Researcher: The target is a UBC core domain-containing protein from Emiliania huxleyi.

Target sequence: MRSRLPAEGAILVRHDEVRFDAMKAIIVGTAGTPYANGIFLFDIYFPSEYPSCPLQIFNCTTGGGTVEMNSNLYSDGKVCLSLLGTSGSDGDKEARWNSETSSLVQVLLSIQAFILVPQPLANYPGVEKGTDAFQRRSDAFDQDLWLATVRHAMLAPLRHPPLGFEEAVRTHFGLRRGVLRRQCLEWVRDANDAVQPRLASAVQELFALLDAL

Starting minibinder: MTPEEFLDSPAAKRILSQLRGIRFPGVPPLPPGTPPPVADGAVLRELEIRTERRGDETVYLFTLDFRTPEGRRFRVRIEQTRTEVRMEAEELR

Here is the predicted structure of the unmutated complex.
């Protein structure tokens, strides 16, 4: 059976063939973000008390534990959301898990809407926003993420597709091939001197893999 | 069983209600301790979520692939706007 993965903002969830309490999801990075067209993999587990407690979800797109893609996506895989009770905030109780209304779909959409966003530096605590200094720091942060996205959310899943998502990965990169070429060349063009050589090298590797599809 | 009968089945309704981002009329919440991808032997194998902008509205599009205990496969497509939910089902070969 062919998995269908739309080009923008797509989320694909599959049930684990062996464990009925486990699922895996990929979330495609949205255009206009430093995550654009990257594939972000998550492991999902439903405790026996579910839905009286939240589901558990872990980010797998971590470069083997070396990469933090967002302040809410730790390098050890932890996903911080108020909905899951993992953000550490005593904030709005309506944003927390509600056993009658909260759901897997809501969690996945929240990652997309609140984590894989434009200007993700703004999500870090203590960051003063709305200044020229913030904009320069944000642009630099985005460029580091461009490289991380190409390496860990594009090259890695193309080289080693997550189990059960082999066709979905091939389909996504095949259908998005033209958009990816334009996007990544724009990133290389706009990258600062510190990032550009490494990003250009990673993008050349990506294009070679895209040509081989 | 037809795809429409499957969509109306207790198994499909229980799984859909557990997702809760998809409003399925007349389906009560599952009891505590019920694993979400399985009900009455039916299994939610795959879920695709995407969004489209239509004017000033975000429309949610869900495609759900189910497998019954008998091994039959059904696809449910759901379009959720601000005011409507439309659902249709088909059997996969």
């Amino acid at each position: 059976m062919r998995s269908r993965l739309p080009a923008e903002g797509a989320i694909l969830v599959r049930h684990d063939e062996v464990r009925f309490d486990a699922m895996k999801a990929i979330i495609v990075g949205t255009a206009g973000t430093p995550y654009a067209n990257g594939i972000f993999l998550f492991d999902i587990y439903f405790p026996s008390e579910y839905p009286s407690c939240p589901l558990q979800i872990f980010n797998c797109t971590t470069g083997g534990g070396t990469v933090e893609m967002n302040s809410n996506l730790y390098s050890d895989g932890k996903v911080c959301l108020s909905l899951l009770g993992t953000s550490g905030s005593d904030g709005d109780k309506e944003a927390r898990w509600n056993s009658e209304t909260s759901s897997l779909v809501q969690v996945l959409l929240s990652i997309q809407a609140f984590i894989l966003v434009p200007q993700p530096l703004a999500n870090y605590p203590g960051v003063e926003k709305g200044t020229d200094a913030f904009q320069r720091r944000s642009d630099a942060f985005d460029q580091d993420l461009w490289l991380a996205t190409v390496r860990h959310a594009m090259l890695a899943p193309l080289r080693h597709p997550p189990l059960g998502f082999e066709e979905a990965v091939r389909t996504h990169f095949g259908l998005r091939r033209g958009v990816l070429r334009r996007q990544c060349l724009e990133w290389v063009r706009d990258a600062n001197d510190a990032v550009q050589p490494r990003l250009a090298s990673a993008v050349q590797e990506l294009f070679a893999l895209l040509d081989a599809l | 069983m037809t795809p429409e009968e499957f969509l109306d089945s207790p198994a499909a309704k229980r799984i859909l209600s557990q997702l809760r981002g998809i409003r399925f009329p007349g389906v009560p919440p599952l009891p505590p301790g019920t694993p979400p991808p399985v009900a009455d032997g039916a299994v939610l194998r795959e879920l695709e979520i995407r969004t489209e902008r239509r004017g000033d509205e975000t429309v949610y599009l869900f495609t759900l692939d189910f497998r019954t205990p008998e091994g039959r496969r059904f696809r449910v497509r759901i379009e959720q706007t601000r005011t409507e939910v439309r659902m249709e089902a088909e059997e996969l070969r």

Modeller: Every structure and binding effect here is computed, not measured.

Researcher: The first step changes the binder by Arg45Trp + Tyr60Ala. Arg45 pairs backbones with target His15 and forms a salt bridge with target Glu17, while Tyr60 rests on target Leu109. True or false: binding changes very little.

Modeller: False; predicted binding deteriorates, so the starting design stays. The variant has no reliable placement. Alanine may leave target Leu109 uncovered, but either change could be responsible.

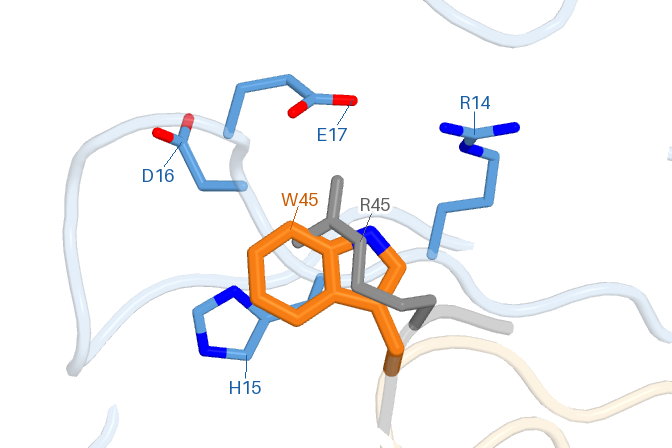
Arg45Trp near target His15 and Glu17, with the old side chain gray, the new one orange and target residues blue. Only one of the repeated predictions is pictured each time, with dashes for its possible hydrogen bonds; the text follows the consensus of the predictions, so the two can differ.

Researcher: Binder loop residues Pro35 and Pro36 lie against target Phe20 and Phe46, respectively, and Glu48 in the binder's first strand grazes the target around Arg4 and Leu12. Say what Pro35Tyr + Pro36Glu + Glu48Asp does to the interaction.

Modeller: It loosens the predicted interaction greatly, leaving the new contacts uncertain. The prolines probably offer rigid, nonpolar surfaces that suit those aromatic rings.

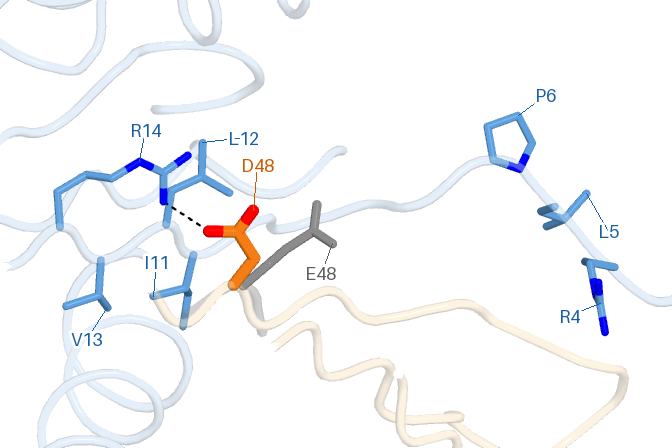
Glu48Asp beside target Arg4, Leu12 and Arg14.

Researcher: In that strand, Leu44 brushes target His15 and Met23. Ile49 pairs backbones with target Ile11 and nestles against it and target Val105. If we introduce Leu44Ile + Ile49Val, should we expect improvement?

Modeller: No, expect a decline. No dependable bound structure emerges. Valine is one carbon smaller and may fill that hydrophobic patch less well, though its effect is not isolated.

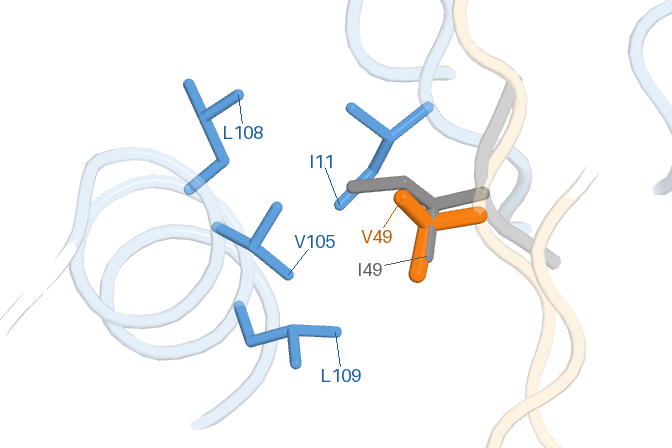
Ile49Val with target Ile11, Val105, Leu108 and Leu109.

Researcher: Next is Arg20Lys + Arg45Ser + Leu47Tyr. Arg20, in the binder's second helix, hydrogen-bonds to the backbone of target Ser99 and touches target Ser103. Arg45 bridges to target Glu17, and Leu47 meets target Val13 through backbone bonding and packing. Would swapping to this variant improve our hit?

Modeller: No, a large predicted setback, with no trustworthy pose. Tyrosine may be too bulky where the two strands pair.

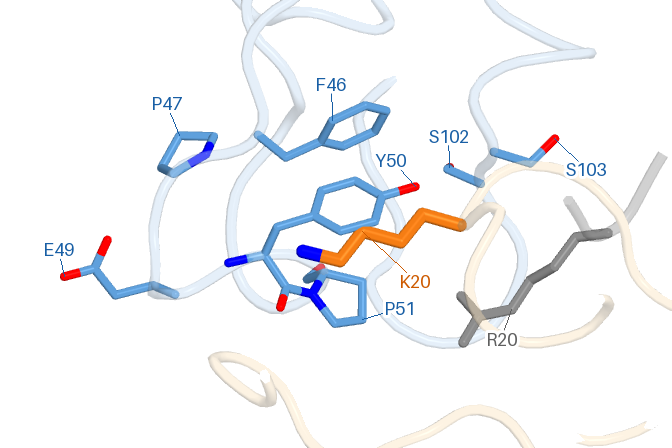
Arg20Lys, overlaid on the earlier pose, near target Tyr50, Ser102 and Ser103.

Researcher: Should Ile49Ala + Arg73Val go into affinity maturation? Ile49 sits against target Ile11 and Val105, while Arg73, in the third strand, has no lasting target contact.

Modeller: No; it seems to undermine predicted binding severely. The placement is unresolved, but losing most of the hydrophobic side chain at 49 is the likelier cause.

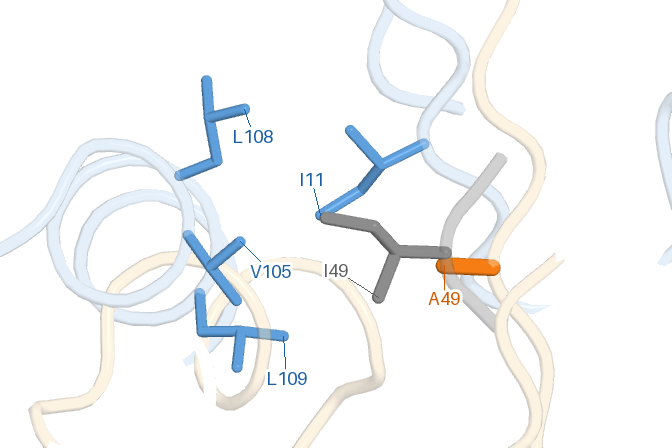
Ile49Ala, overlaid on the earlier pose, near target Ile11 and Val105.

Researcher: Binder helix residue Leu19 skims target Ser103 and Val105, and the binder's Leu44 and Glu48 also make only light contact. Would Leu19Tyr + Leu44Asp + Glu48Asp outcompete the best design so far?

Modeller: No, it is predicted to lose badly, and its position is uncertain. Those light contacts explain little. Aspartate generally suits strands poorly, so two of them might unsettle the binder's pairing edge.

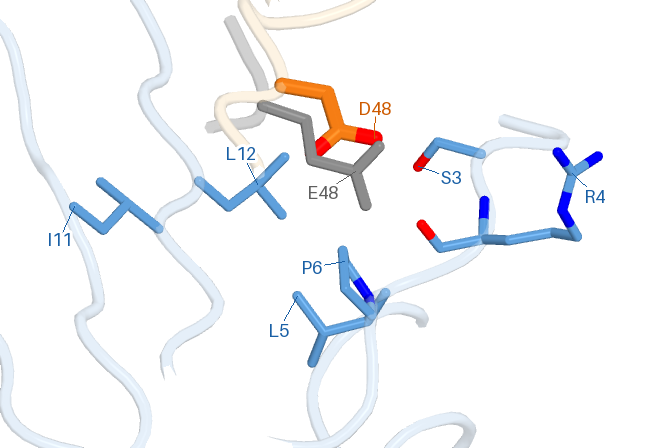
Glu48Asp among target Arg4, Pro6, Ile11 and Leu12.

Researcher: Consider Arg20Gln + Pro32Phe + Arg45Ser. The arginines reach target Ser99 and Glu17, respectively, and loop residue Pro32 grazes target Tyr50, Pro51 and Ser52. True or false: binding hardly changes.

Modeller: False; modelled binding deteriorates. Without a reliable complex, the contacts cannot tell us which change matters.

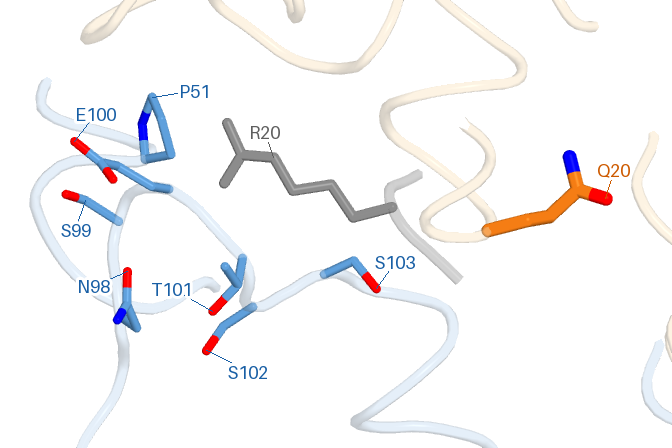
Arg20Gln near target Ser99, Glu100 and Ser103.

Researcher: Say what Leu19Ser + Val38Ser does. Leu19 lightly touches target Ser103 and Val105, and loop residue Val38 just reaches target Phe20.

Modeller: Nothing notable; the predicted interaction holds, and we keep the starting design. Ser19 has no steady contact, while Ser38 still brushes target Phe20. The binder shifts and its Arg20 lets go of target Ser99 and Ser103, suggesting those contacts are dispensable.

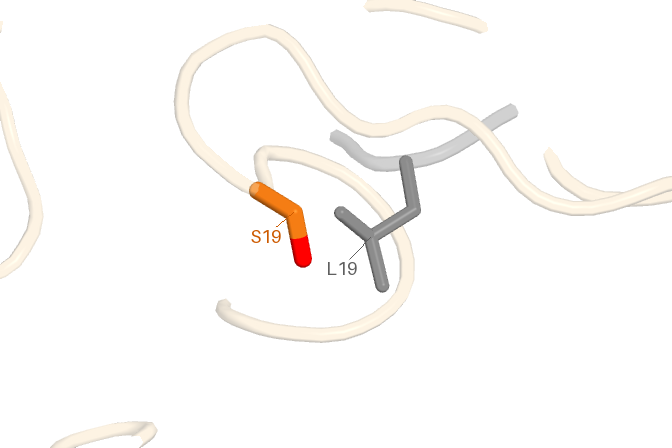
Leu19Ser, with the old binder overlaid on the new pose and no target residue near enough to draw.

Researcher: Binder strand residue Glu46 lies against target Leu12 and forms a salt bridge with target Arg14, while the binder's Ile49 covers target Ile11 and Val105. Should we expect improvement from Glu46Ser + Ile49Leu?

Modeller: No, expect a steep decline, with no convincing pose. Serine cannot supply the charge pair, and leucine branches differently from isoleucine, so charge, shape or both may be at fault.

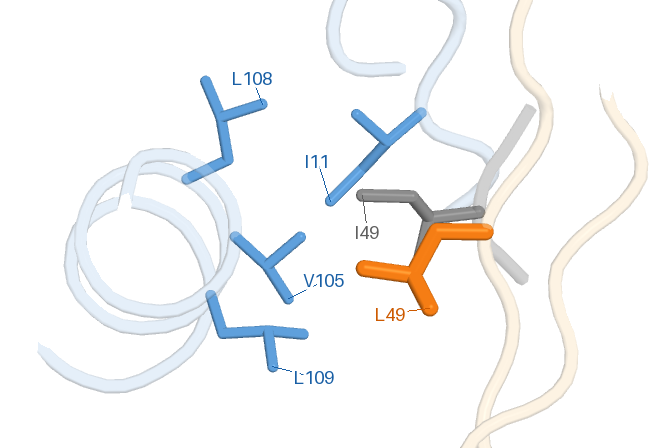
Ile49Leu beside target Ile11, Val105 and Leu109.

Researcher: Would swapping to Leu47Phe + Ile49Ser improve our hit? The original side chains cover target Val13, Ile11 and Val105.

Modeller: No, a major setback is predicted, and the binder cannot be placed reliably. Serine is probably too small and polar for this greasy surface, and phenylalanine may crowd the paired strands.

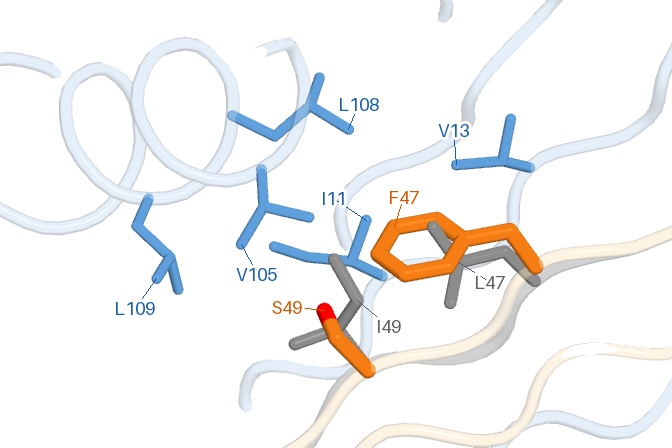
Ile49Ser and Leu47Phe with target Ile11, Val13 and Val105.

Researcher: Should Ile15Phe + Pro37Tyr go into affinity maturation? Ile15, in the second helix, has no steady target contact, and loop residue Pro37 rests on target His15.

Modeller: Yes; it seems to boost predicted binding greatly, and both changes carry forward in the best design so far. Tyr37 fits against target His15, Phe20 and Met23 and hydrogen-bonds to the target backbone at Arg19 and Phe20. Binder Gln18 gains a backbone hydrogen bond to target Ser103, while the binder loses its Arg20 contacts and Arg45 salt bridge. Tyrosine's broad ring and polar tip plausibly explain the gain, since Phe15 makes no lasting contact, but neither change appears alone.

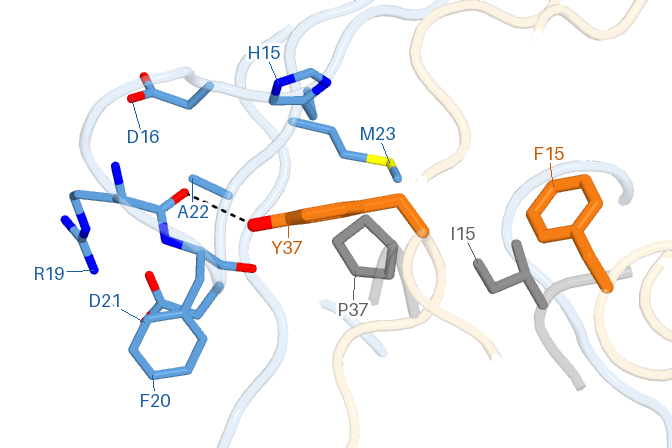
Pro37Tyr and Ile15Phe, with target His15, Arg19, Phe20 and Met23.

Researcher: Would adding Glu46Lys + Leu47Phe + Glu48Pro outcompete that design? Glu46 pairs with target Arg14, Leu47 with target Val13, and Glu48 now leans on target Arg4.

Modeller: No, it is expected to lose heavily. Its contacts are unresolved, but lysine could repel target Arg14, phenylalanine could crowd the interface, and proline could distort the strand.

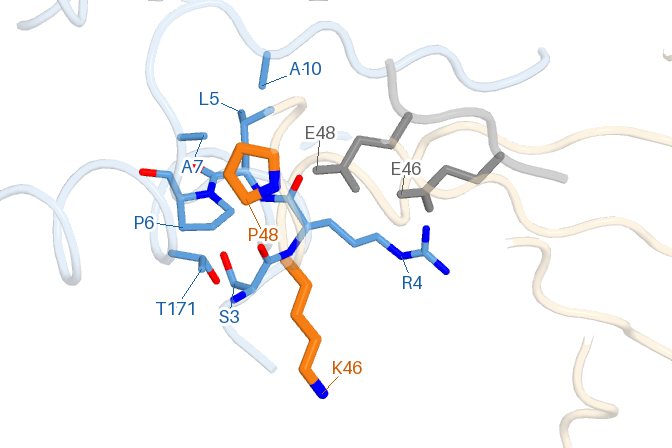
Glu46Lys and Glu48Pro, overlaid on the earlier pose, near target Arg4, Pro6 and Ala10.

Researcher: Take Pro32His + Arg75Gln. Pro32 grazes target Tyr50, and Arg75, in the third strand, grazes target Arg4. True or false: binding changes very little.

Modeller: False; computed binding deteriorates. His32 touches target Pro51 and Ser52, hydrogen-bonding to the latter, and Gln75 has no steady contact. Binder Arg45 regains its bridge to target Glu17. These contacts do not explain the decline.

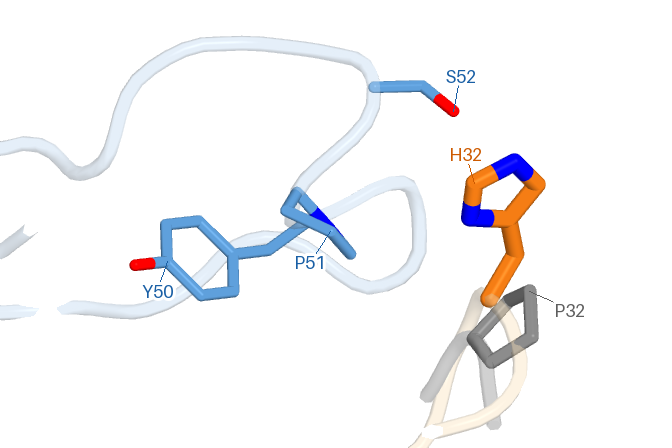
Pro32His beside target Tyr50, Pro51 and Ser52.

Researcher: Say what Pro36Ile + Thr63Glu does. Pro36 sits on target Phe46, and Thr63, in the second strand, just reaches target Arg4.

Modeller: It loosens the modelled interaction sharply. Ile36 only skims target Phe46, and Glu63 has no lasting contact. Binder Gly33 loses its backbone bond to target Tyr50, and binder Tyr37 loses its bond to target Arg19 and its packing against target Phe20. Proline may hold the whole loop in a shape that fits.

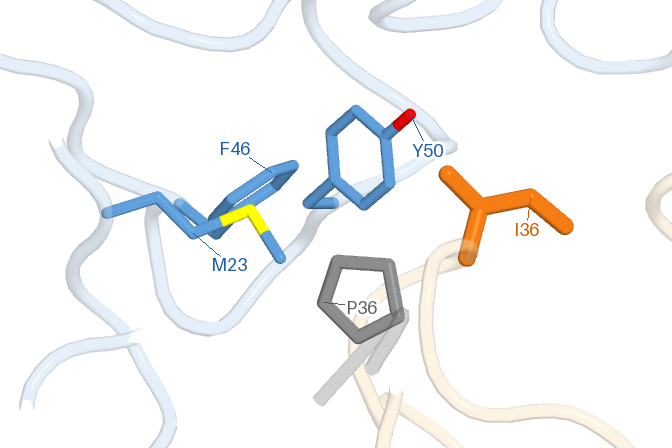
Pro36Ile with target Met23, Phe46 and Tyr50.

Researcher: If we introduce Pro36Lys + Arg50Leu + Arg75Gln, should we expect improvement? Pro36 contacts target Phe46, strand residue Arg50 contacts target Ala10, and Arg75 brushes target Arg4.

Modeller: No, expect a large decline. Leu50 and Gln75 keep similar contacts, but the pose shifts and Lys36 lies against target Tyr50 and Pro51 instead. The binder's first strand gains polar contacts, while its Gln18, Gly33 and Tyr37 lose hydrogen bonds. Again, I suspect the loop needs its proline.

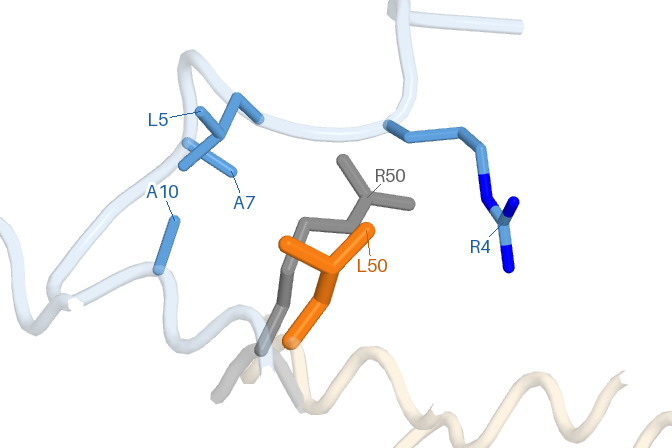
Arg50Leu near target Arg4, Ala7 and Ala10.

Researcher: Would swapping to Ala12Tyr + Thr34Val + Arg45Glu improve our hit? Helix residue Ala12 and loop residue Thr34 have no steady target contact, and Arg45 now sits near the likewise positive target Arg14.

Modeller: Yes, a predicted improvement, and all three join the best design so far. Tyr12 and Val34 make no lasting contact, while Glu45 lightly touches target Val13, Arg14 and His15. The backbone bond to target Ser103 passes from binder Gln18 to Leu19, and the loop loses its bonds to target Tyr50 and Arg19. Relief of charge repulsion is a plausible reason, though no variant isolates it.

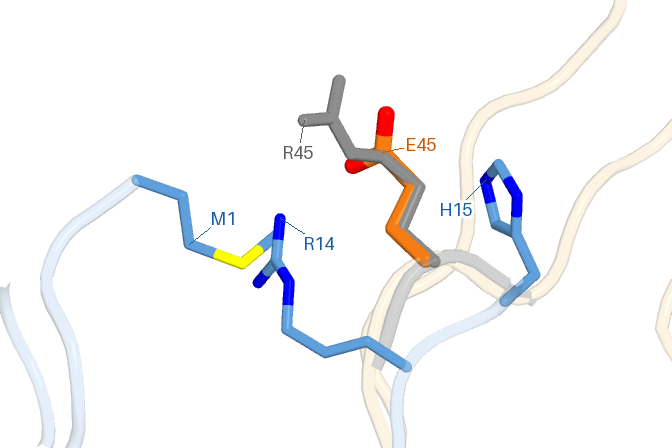
Arg45Glu with target Met1, Arg14 and His15.

Researcher: Should Tyr60Phe + Arg82Glu go into affinity maturation? Tyr60, in the second strand, covers target Leu109, and loop residue Arg82 has no steady target contact.

Modeller: Optional; predicted binding seems unaffected, so neither carries forward. Phe60 still covers target Leu109, and Glu82 finds no partner. The ring appears sufficient without its hydroxyl.

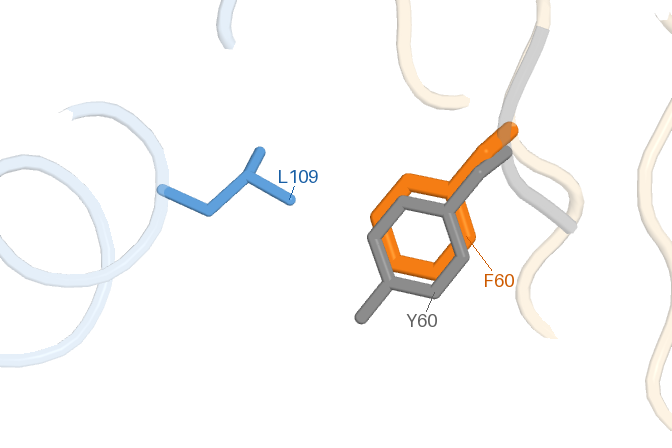
Tyr60Phe beside target Leu109.

Researcher: Which design is best overall?

Modeller: The one carrying Ala12Tyr + Ile15Phe + Thr34Val + Pro37Tyr + Arg45Glu. It is predicted to bind far better than the start, with a confidently modelled interface.

Final sequence: MTPEEFLDSPAYKRFLSQLRGIRFPGVPPLPPGVPPYVADGAVLEELEIRTERRGDETVYLFTLDFRTPEGRRFRVRIEQTRTEVRMEAEELR

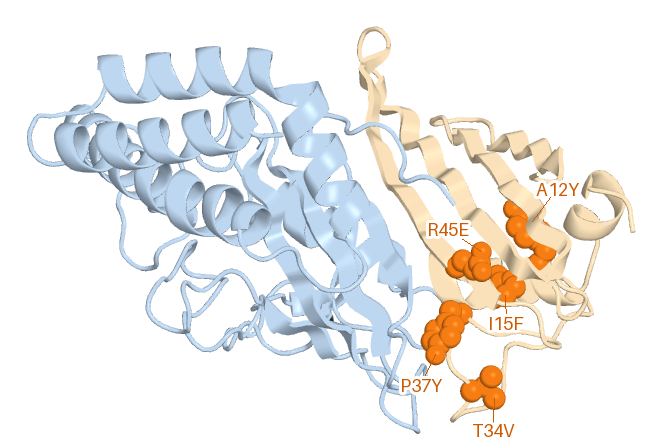
The final complex, with the target pale blue, the binder pale orange and side chains that differ from the start as orange spheres.

Researcher: What does this target want from a binder?

Modeller: The predictions favor a strand that pairs backbones with target Ile11 and Val13, presenting binder Ile49 and Leu47 to that hydrophobic surface. Nearby, binder Phe62 covers target Val105, and an aromatic ring at binder position 60 covers target Leu109. They also favor glutamates at binder positions 45, 46 and 48, with Glu46 bridging to target Arg4 and Arg14.

In the binder's loop, they favor Pro35 and Pro36 against target Phe20 and Phe46, and a tyrosine at 37 reaching target His15, Phe20 and Met23.

Because the changes come in groups, the cautions are inferences: avoid replacing binder Pro36 or Ile49, even with similar hydrophobic residues, and avoid aromatic bulk at 47, aspartate or proline in the pairing strand, and positive charge near target Arg14.